Q: The target is a DUF4924 domain-containing protein from Flammeovirgaceae.

Target sequence: MIIADKKKEDNICEYIIYIYQSEELLRAFNFNFDDIKEYVLKHITKLTEEEKEEVLNWHKELMKLMESEEVMKEGHCSLAQNEIDTITTIHEKLLKEDQDYLKIYQNAAPHIENNLKIADGLITNPIQICINGIFGLLLLRTRGKKVDDQTKEILNTFGDVLSYLAFKYKQQFY

Starting minibinder: RIYEFSKDTLKYVATYLISFLIRESPKRKNKKLVKFLEEVFDYLQENDLDPEEIEAILRLLNKIKDYLEKQQ

Predicted starting complex, target first:
Amino acid sequence: MIIADKKKEDNICEYIIYIYQSEELLRAFNFNFDDIKEYVLKHITKLTEEEKEEVLNWHKELMKLMESEEVMKEGHCSLAQNEIDTITTIHEKLLKEDQDYLKIYQNAAPHIENNLKIADGLITNPIQICINGIFGLLLLRTRGKKVDDQTKEILNTFGDVLSYLAFKYKQQFY
Amino acid sequence: RIYEFSKDTLKYVATYLISFLIRESPKRKNKKLVKFLEEVFDYLQENDLDPEEIEAILRLLNKIKDYLEKQQ
């Protein structure tokens, strides 16, 4: 059973974040699969050897995408970005026909607009803004950085948007 | 806060950081730290930790990371 497929069914936004974190893992280990096997997989005692090989192969395929798409040093490959496009399409539909979603999005909208201005054209997708915010929270936790209460509130609005989209994604595809 | 990451997501971040530190610790000739990190890894896997407990582990691991970086 592929762990990534389970995450995709459970919560598409956590699947996207799992891919982003896996890209960072590969970069941190310099794409050295002997090291990944020795330092990461060897210590995961709850997985069978067959499951560990499936995880290893999944990361090898991720590296192939990263290499072919020229994002080995930084950026994100199409495995994650295609799903962001999918939930963005859901977002656009819901803005037109779902009053509960509109209310959720309106809470986030001022913060999203501010972040779009800061991005200065490098990011134009409001859903990418939300994903980047939530992934940034994970990166801060990895580094032990504290998040002030104002930033927590902003990220909560991004989380609300993503949680609603993940719920609708699951309804549509599962 | 209702928009917390799942336990599995937080465990993956912690697993990544522990594994990275274990790889880097022999370069600093710190075998006691390697053994400690391996025990933290086992603890993380053997226990059903809540998100706050996993975050406490992440804070400790980042202090260890800072310590190792200062020894360069």

A: Every structure and binding outcome discussed here comes from computation rather than experiment.

Q: Does the binder mutation I2S outperform the starting design, our first baseline?

A: No, they are predicted to perform alike. The binder's I2 sits in a loop with no steady target contact, and serine only grazes the target's R141, K152 and N156, so there seems little to gain or lose. I2 stays.

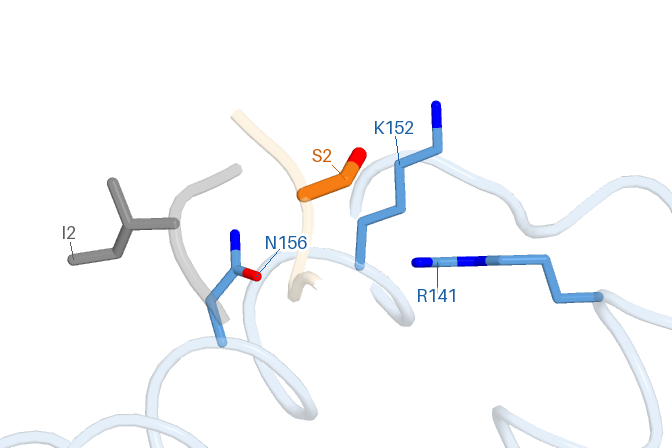
I2S, with the old side chain in gray, the new one in orange, and target residues R141, K152 and N156 in blue. Throughout, dashed lines are the polar contacts of just the one model drawn; only those that persist from model to model count as bonds in the text.

Q: Rate Y3K: helps, hurts, or neutral?

A: It hurts predicted binding badly. In that same loop, Y3 rests against the target's G159, whereas lysine finds no lasting partner, and the binder's Y16 and Q45 also lose contacts. Glycine leaves the helix backbone exposed, which probably suits a flat ring better than a flexible, charged chain.

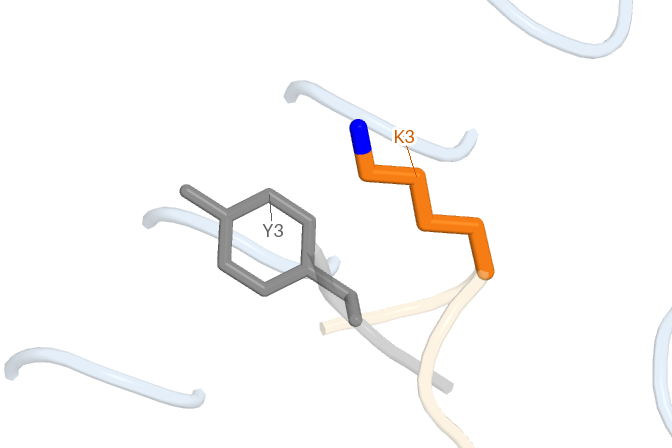
Y3K, with no target residue near enough to be drawn.

Q: If I drop the combination of Y3N, D8E and E38N, do I miss a better binder?

A: No, drop it; predicted binding declines sharply. N3 trades the packing on target G159 for a hydrogen bond to R141. Nearby, binder F5 loses target L137, and binder S6 loses its hydrogen bonds to target E14. Binder positions 8 and 38 only brush the target before and after, so the loop is the likelier culprit, though no mutation is isolated.

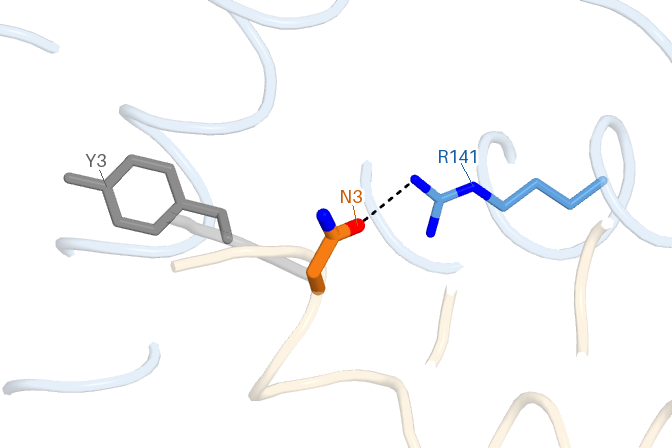
Y3N beside target R141.

Q: Does S19Y bind better than the baseline?

A: No, it is predicted to underperform by a wide margin. S19, in the binder's first helix, lies against target Y39 and V40 and hydrogen-bonds to Y39's backbone. Tyrosine keeps the packing and reaches target H43, but forfeits that bond. Its hydroxyl presumably sits too far out to replace serine's.

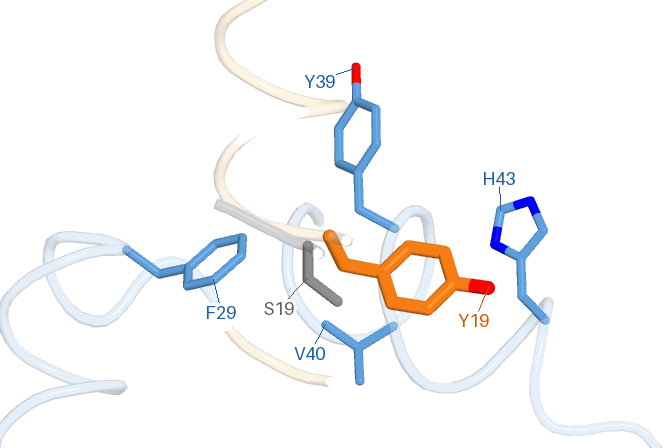
S19Y among target F29, Y39, V40 and H43.

Q: How do Y3T, R23E and E38R rate together?

A: They hurt greatly in the prediction. The binder has no reliable placement, so its new contacts are unknown. The mutations remove the Y3 ring and reverse the charge of R23, which forms a salt bridge with target D35. Either could matter, and E38R cannot be cleared.

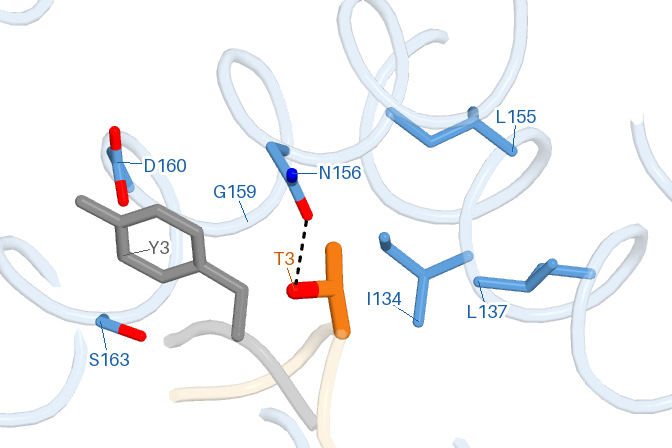
Y3T with target residues including I134, L137, N156 and G159.

Q: I'm tempted to skip Q45T with E55W and L58D. Would I miss an improvement?

A: No, modelled binding declines. In the binder's second helix, threonine loses Q45's hydrogen bonds to the target backbone at H43 and T45. In the third, W55 lies against target R141 and T142 but gives up the salt bridge to R141, while D58 newly touches T142. The added packing may not repay the lost polar bonds.

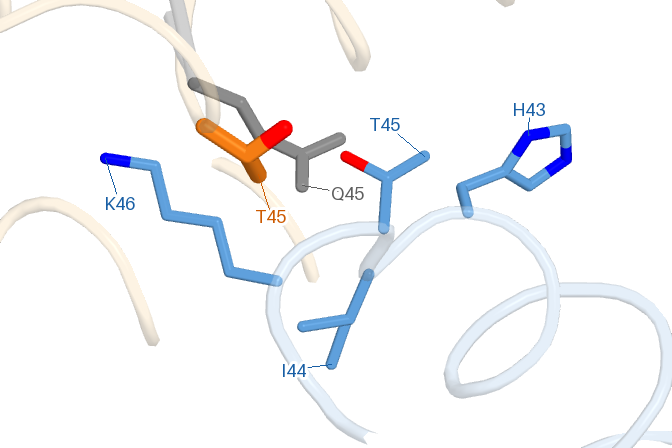
Binder Q45T near target H43, I44, T45 and K46.

Q: Does F5M outperform the baseline?

A: No, it is predicted to underperform. The binder's loop residue F5 covers a hydrophobic patch of target I134, L137 and L138, of which methionine keeps only L138. Binder S6 and T9 also lose hydrogen bonds to target E14. The broad, rigid ring probably both fills the patch and steadies its neighbors.

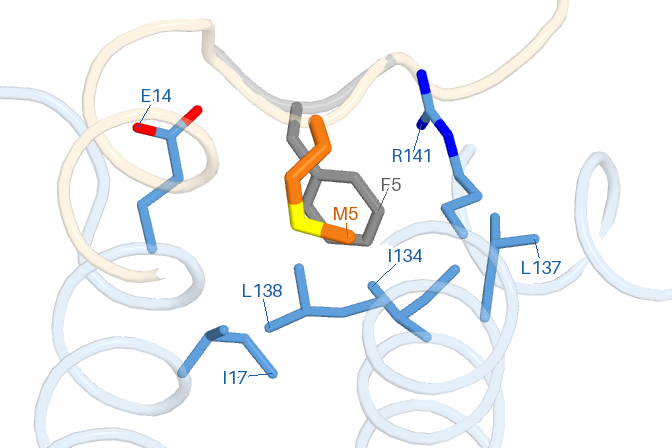
F5M with target residues including E14, I134, L137 and L138.

Q: Is S19L helpful, harmful, or neutral?

A: Very harmful to predicted binding. Like tyrosine, leucine touches target Y39, V40 and H43 without serine's bond to the backbone. Binder Y16 gains some contacts and loses another, while binder Y12 slips off target S22. More hydrophobic surface seems a poor exchange for that small polar side chain.

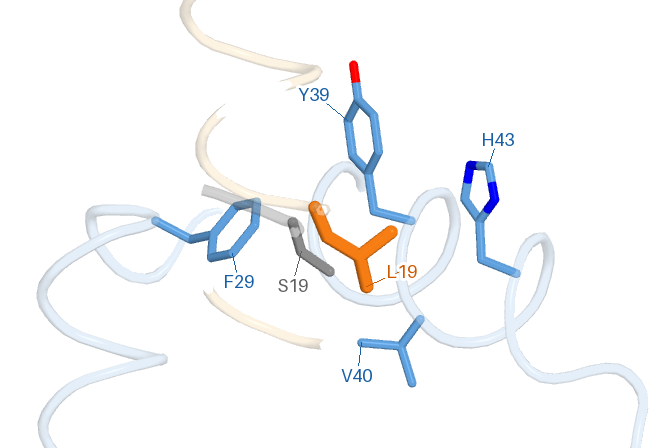
S19L among target F29, Y39, V40 and H43.

Q: Would leaving out S19M mean missing a better binder?

A: No, predicted binding falls steeply. Methionine meets target Y39 and H43 but loses V40 and the hydrogen bond, and binder Y12 and Q45 lose contacts too. Aromatic, branched and flexible replacements all fare badly, suggesting that serine's size, its hydrogen bond or both matter. The starting design is still the baseline.

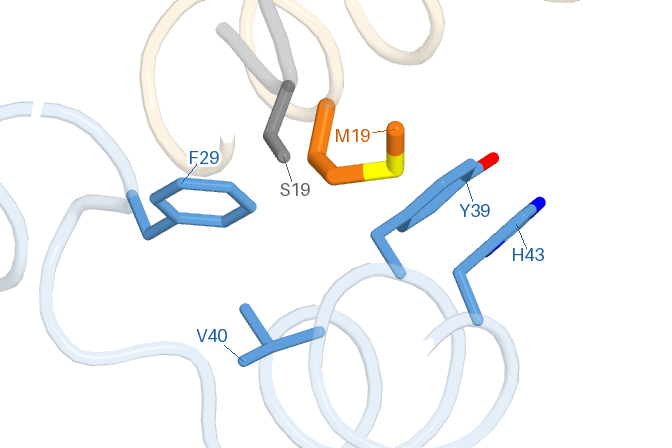
S19M among target F29, Y39, V40 and H43.

Q: Does Y16I outperform that baseline?

A: Yes, it is predicted to bind better, and it becomes the new baseline. In the first helix, tyrosine contacts target L25 and A28, while isoleucine contacts Q21 and L25. A compact hydrophobic side chain may let this helix seat more comfortably, since binder S19 now also reaches target F29. The gain comes despite binder Q45 losing hydrogen bonds to the target backbone.

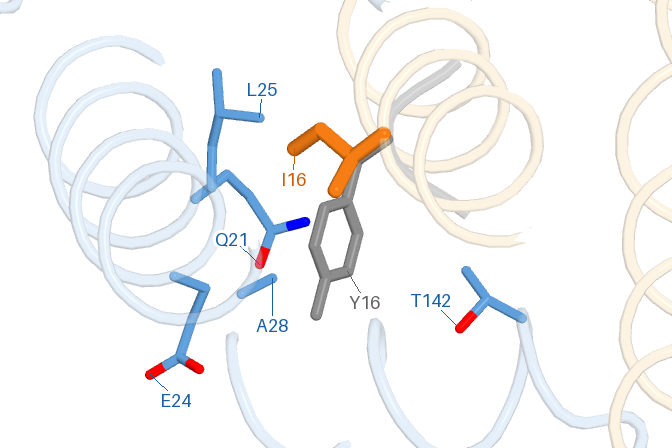
Y16I with target Q21, E24, L25, A28 and T142.

Q: Rate R1E, R23E and E55D as a set.

A: They hurt predicted binding severely. In this baseline, binder R1 holds target N156 and pairs with D160, and glutamate loses both. E23 still lies on target F29 and Y39, but now faces D35 with a like charge. D55 keeps the salt bridge to target R141. Placing acids beside the target's aspartates is the likeliest problem, though the effects cannot be separated.

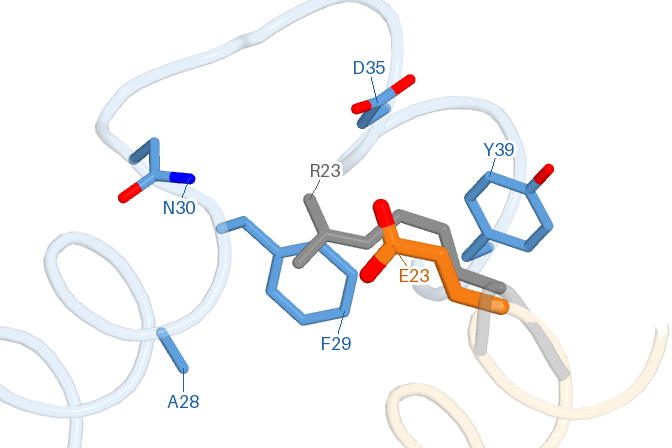
R23E with target A28, F29, N30, D35 and Y39.

Q: Suppose I drop P26V. Do I miss a better binder?

A: Yes, keep it; it is predicted to bind better and joins the baseline. Proline has no steady target contact, and valine only skims target Y39, so contacts hardly explain the gain. Proline lacks the backbone NH that helices use for hydrogen bonding, and replacing it may steady the binder's first helix.

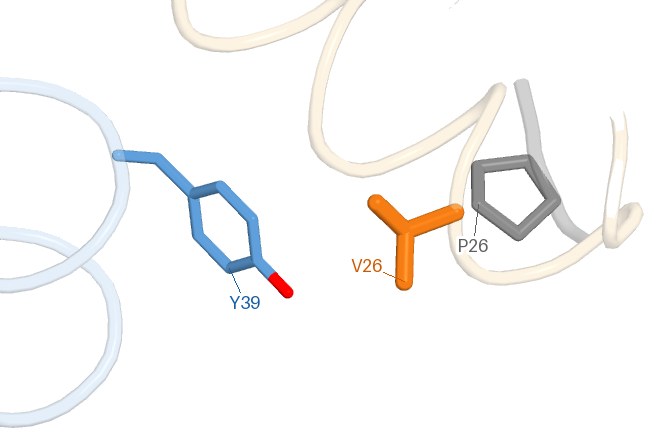
P26V beside target Y39.

Q: Does the variant with V13A, R23K and E55L beat the baseline?

A: Yes, it outperforms in the prediction, and all three carry forward. A13 gives up valine's packing on target Q21, L138 and T142. K23 loses a hydrogen bond to target A28's backbone, but keeps the D35 salt bridge and the contacts with F29 and Y39. L55 rests against target R141, whose salt bridge passes to binder E52. Binder D8 also pairs with target K7, and binder V26 settles onto Y39. No single mutation can take the credit.

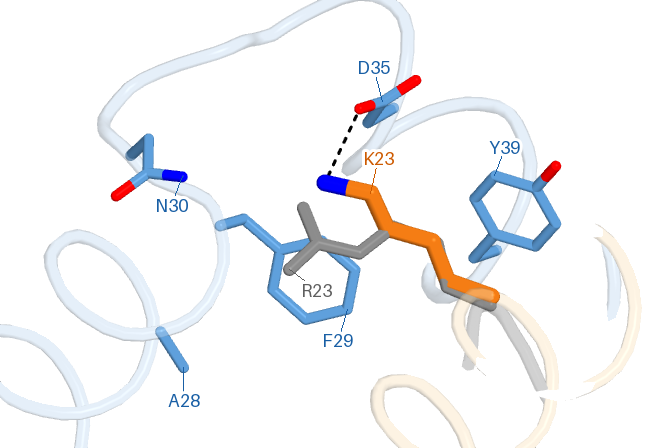
R23K with target A28, F29, N30, D35 and Y39.

Q: Does R1N help, hurt, or make no difference?

A: It is neutral for predicted binding, so R1 stays. Asparagine keeps the backbone hydrogen bond to target N156 but loses the packing there and the salt bridge to D160. Binder I2 adds its own backbone bond to N156, which may compensate. A positive charge at this end appears optional.

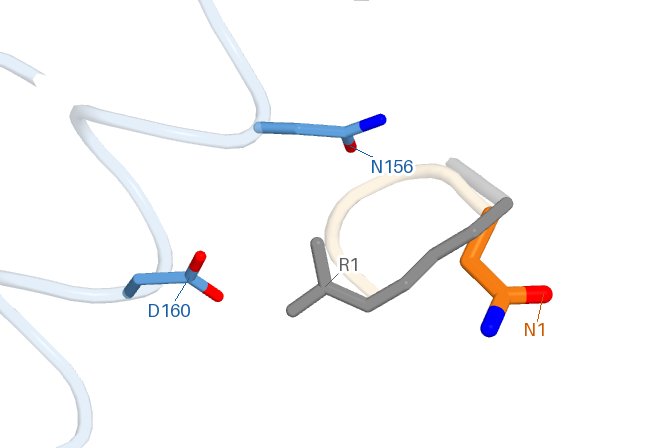
R1N near target N156 and D160.

Q: I'm tempted to set Q45M aside. Would that cost me a better binder?

A: No, it is expected to bind about the same, and Q45 stays. Methionine adds packing against target I44 and retains the backbone hydrogen bond to K46, which needs no particular side chain. Elsewhere, binder D8 and R59 lose their contacts with target K7 and G144, possibly offsetting the addition.

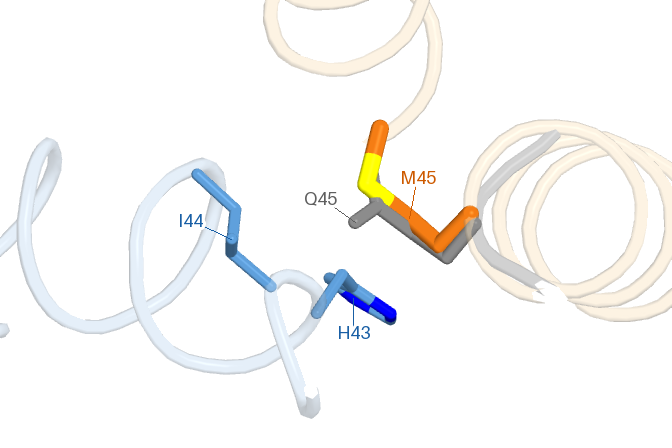
Q45M beside target H43 and I44.

Q: Does N62A outperform the baseline?

A: No, they are modelled as performing alike, so N62 remains. In the third helix, asparagine hydrogen-bonds to target T142's backbone and leans on R143, while alanine keeps only the R143 contact. That bond seems to add little, perhaps because water can satisfy the backbone equally well.

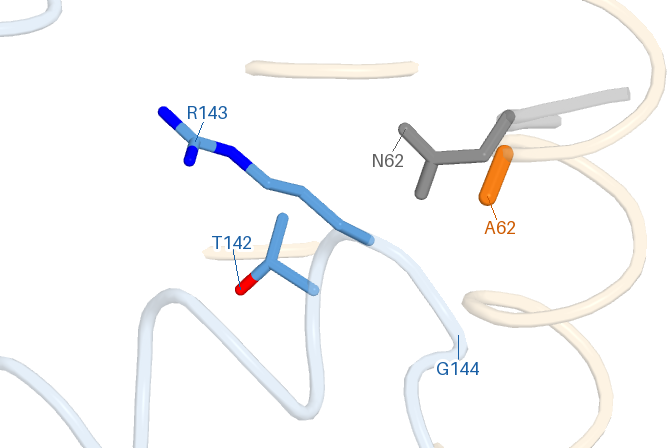
N62A with target T142, R143 and G144.

Q: How would you rate I2Y, T15F and V26W together?

A: Neutral in the prediction, and none is kept. Y2 extends isoleucine's contacts with target R141 and K152 to include L137 and V147. F15 loses threonine's faint touch on target V40 and I44, and W26 lies on target Y39 as valine does. Binder E38 and Q45 gain hydrogen bonds, while D8 loses its salt bridge. Extra bulk and contacts bring no net benefit here.

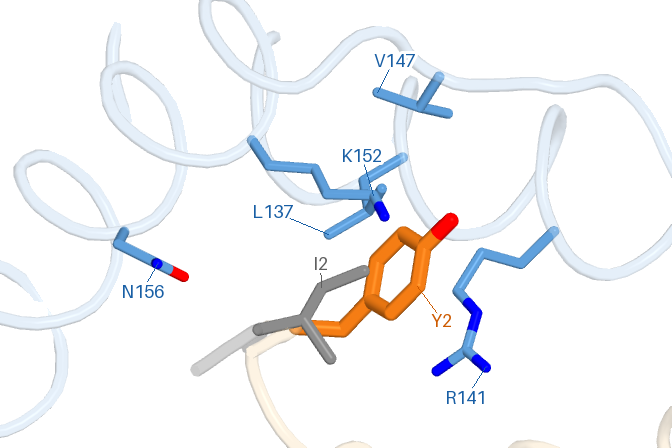
I2Y with target L137, R141, V147, K152 and N156.

Q: Would dropping K11E mean missing a better binder?

A: No, predicted binding is about the same, and K11 stays. Glutamate in the first helix turns a like-charge encounter with target K46 into a salt bridge, and binder Q45 gains contacts nearby. However, binder D8 loses its bridge to target K7. The changes may cancel, or these charge pairs may simply contribute little.

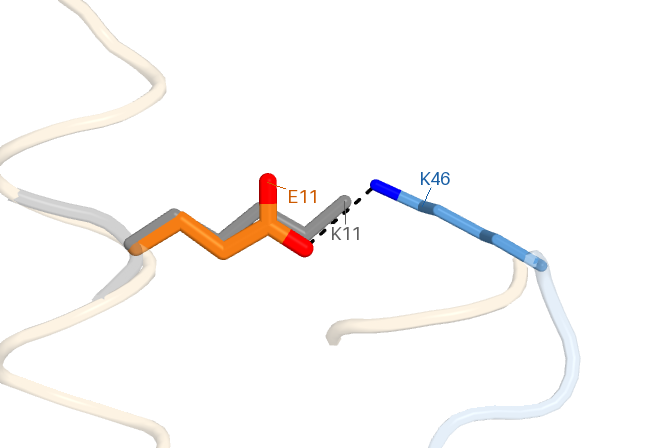
K11E beside target K46.

Q: Which design comes out best overall?

A: The one carrying V13A, Y16I, R23K, P26V and E55L. It is predicted to bind far better than the start, with a confidently modelled interface.

Final sequence: RIYEFSKDTLKYAATILISFLIKESVKRKNKKLVKFLEEVFDYLQENDLDPEEILAILRLLNKIKDYLEKQQ

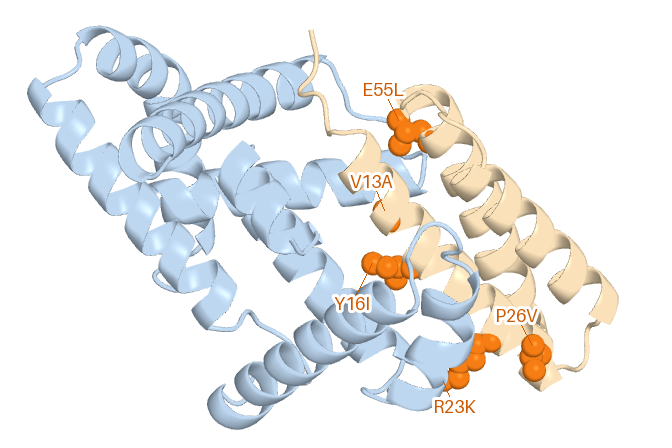
The final complex, with the target in pale blue, the binder in pale orange, and side chains that differ from the start as orange spheres.

Q: What does this target want from a binder?

A: The predictions favor aromatic rings at binder positions 3 and 5, together covering target I134, L137, L138 and G159. Along the first helix, they favor a compact hydrophobic residue at 16 against target Q21 and L25, serine at 19 bonding to target Y39's backbone, a positive side chain at 23 beside target D35, and valine over proline at 26. Binder Y12 also contacts target Y18, Q21, S22, L25 and H59, though no trial tests it.

On the third helix, the best model meets target R141 with leucine at 55 and glutamate at 52. The evidence for positions 13, 23 and 55 comes only from combined mutations. Positions 1, 2, 11, 45 and 62 each tolerate a substitution with little predicted change.

The predictions argue against replacing the loop's rings, putting a bulky residue at 19 and, less certainly, placing acids opposite target D35 and D160.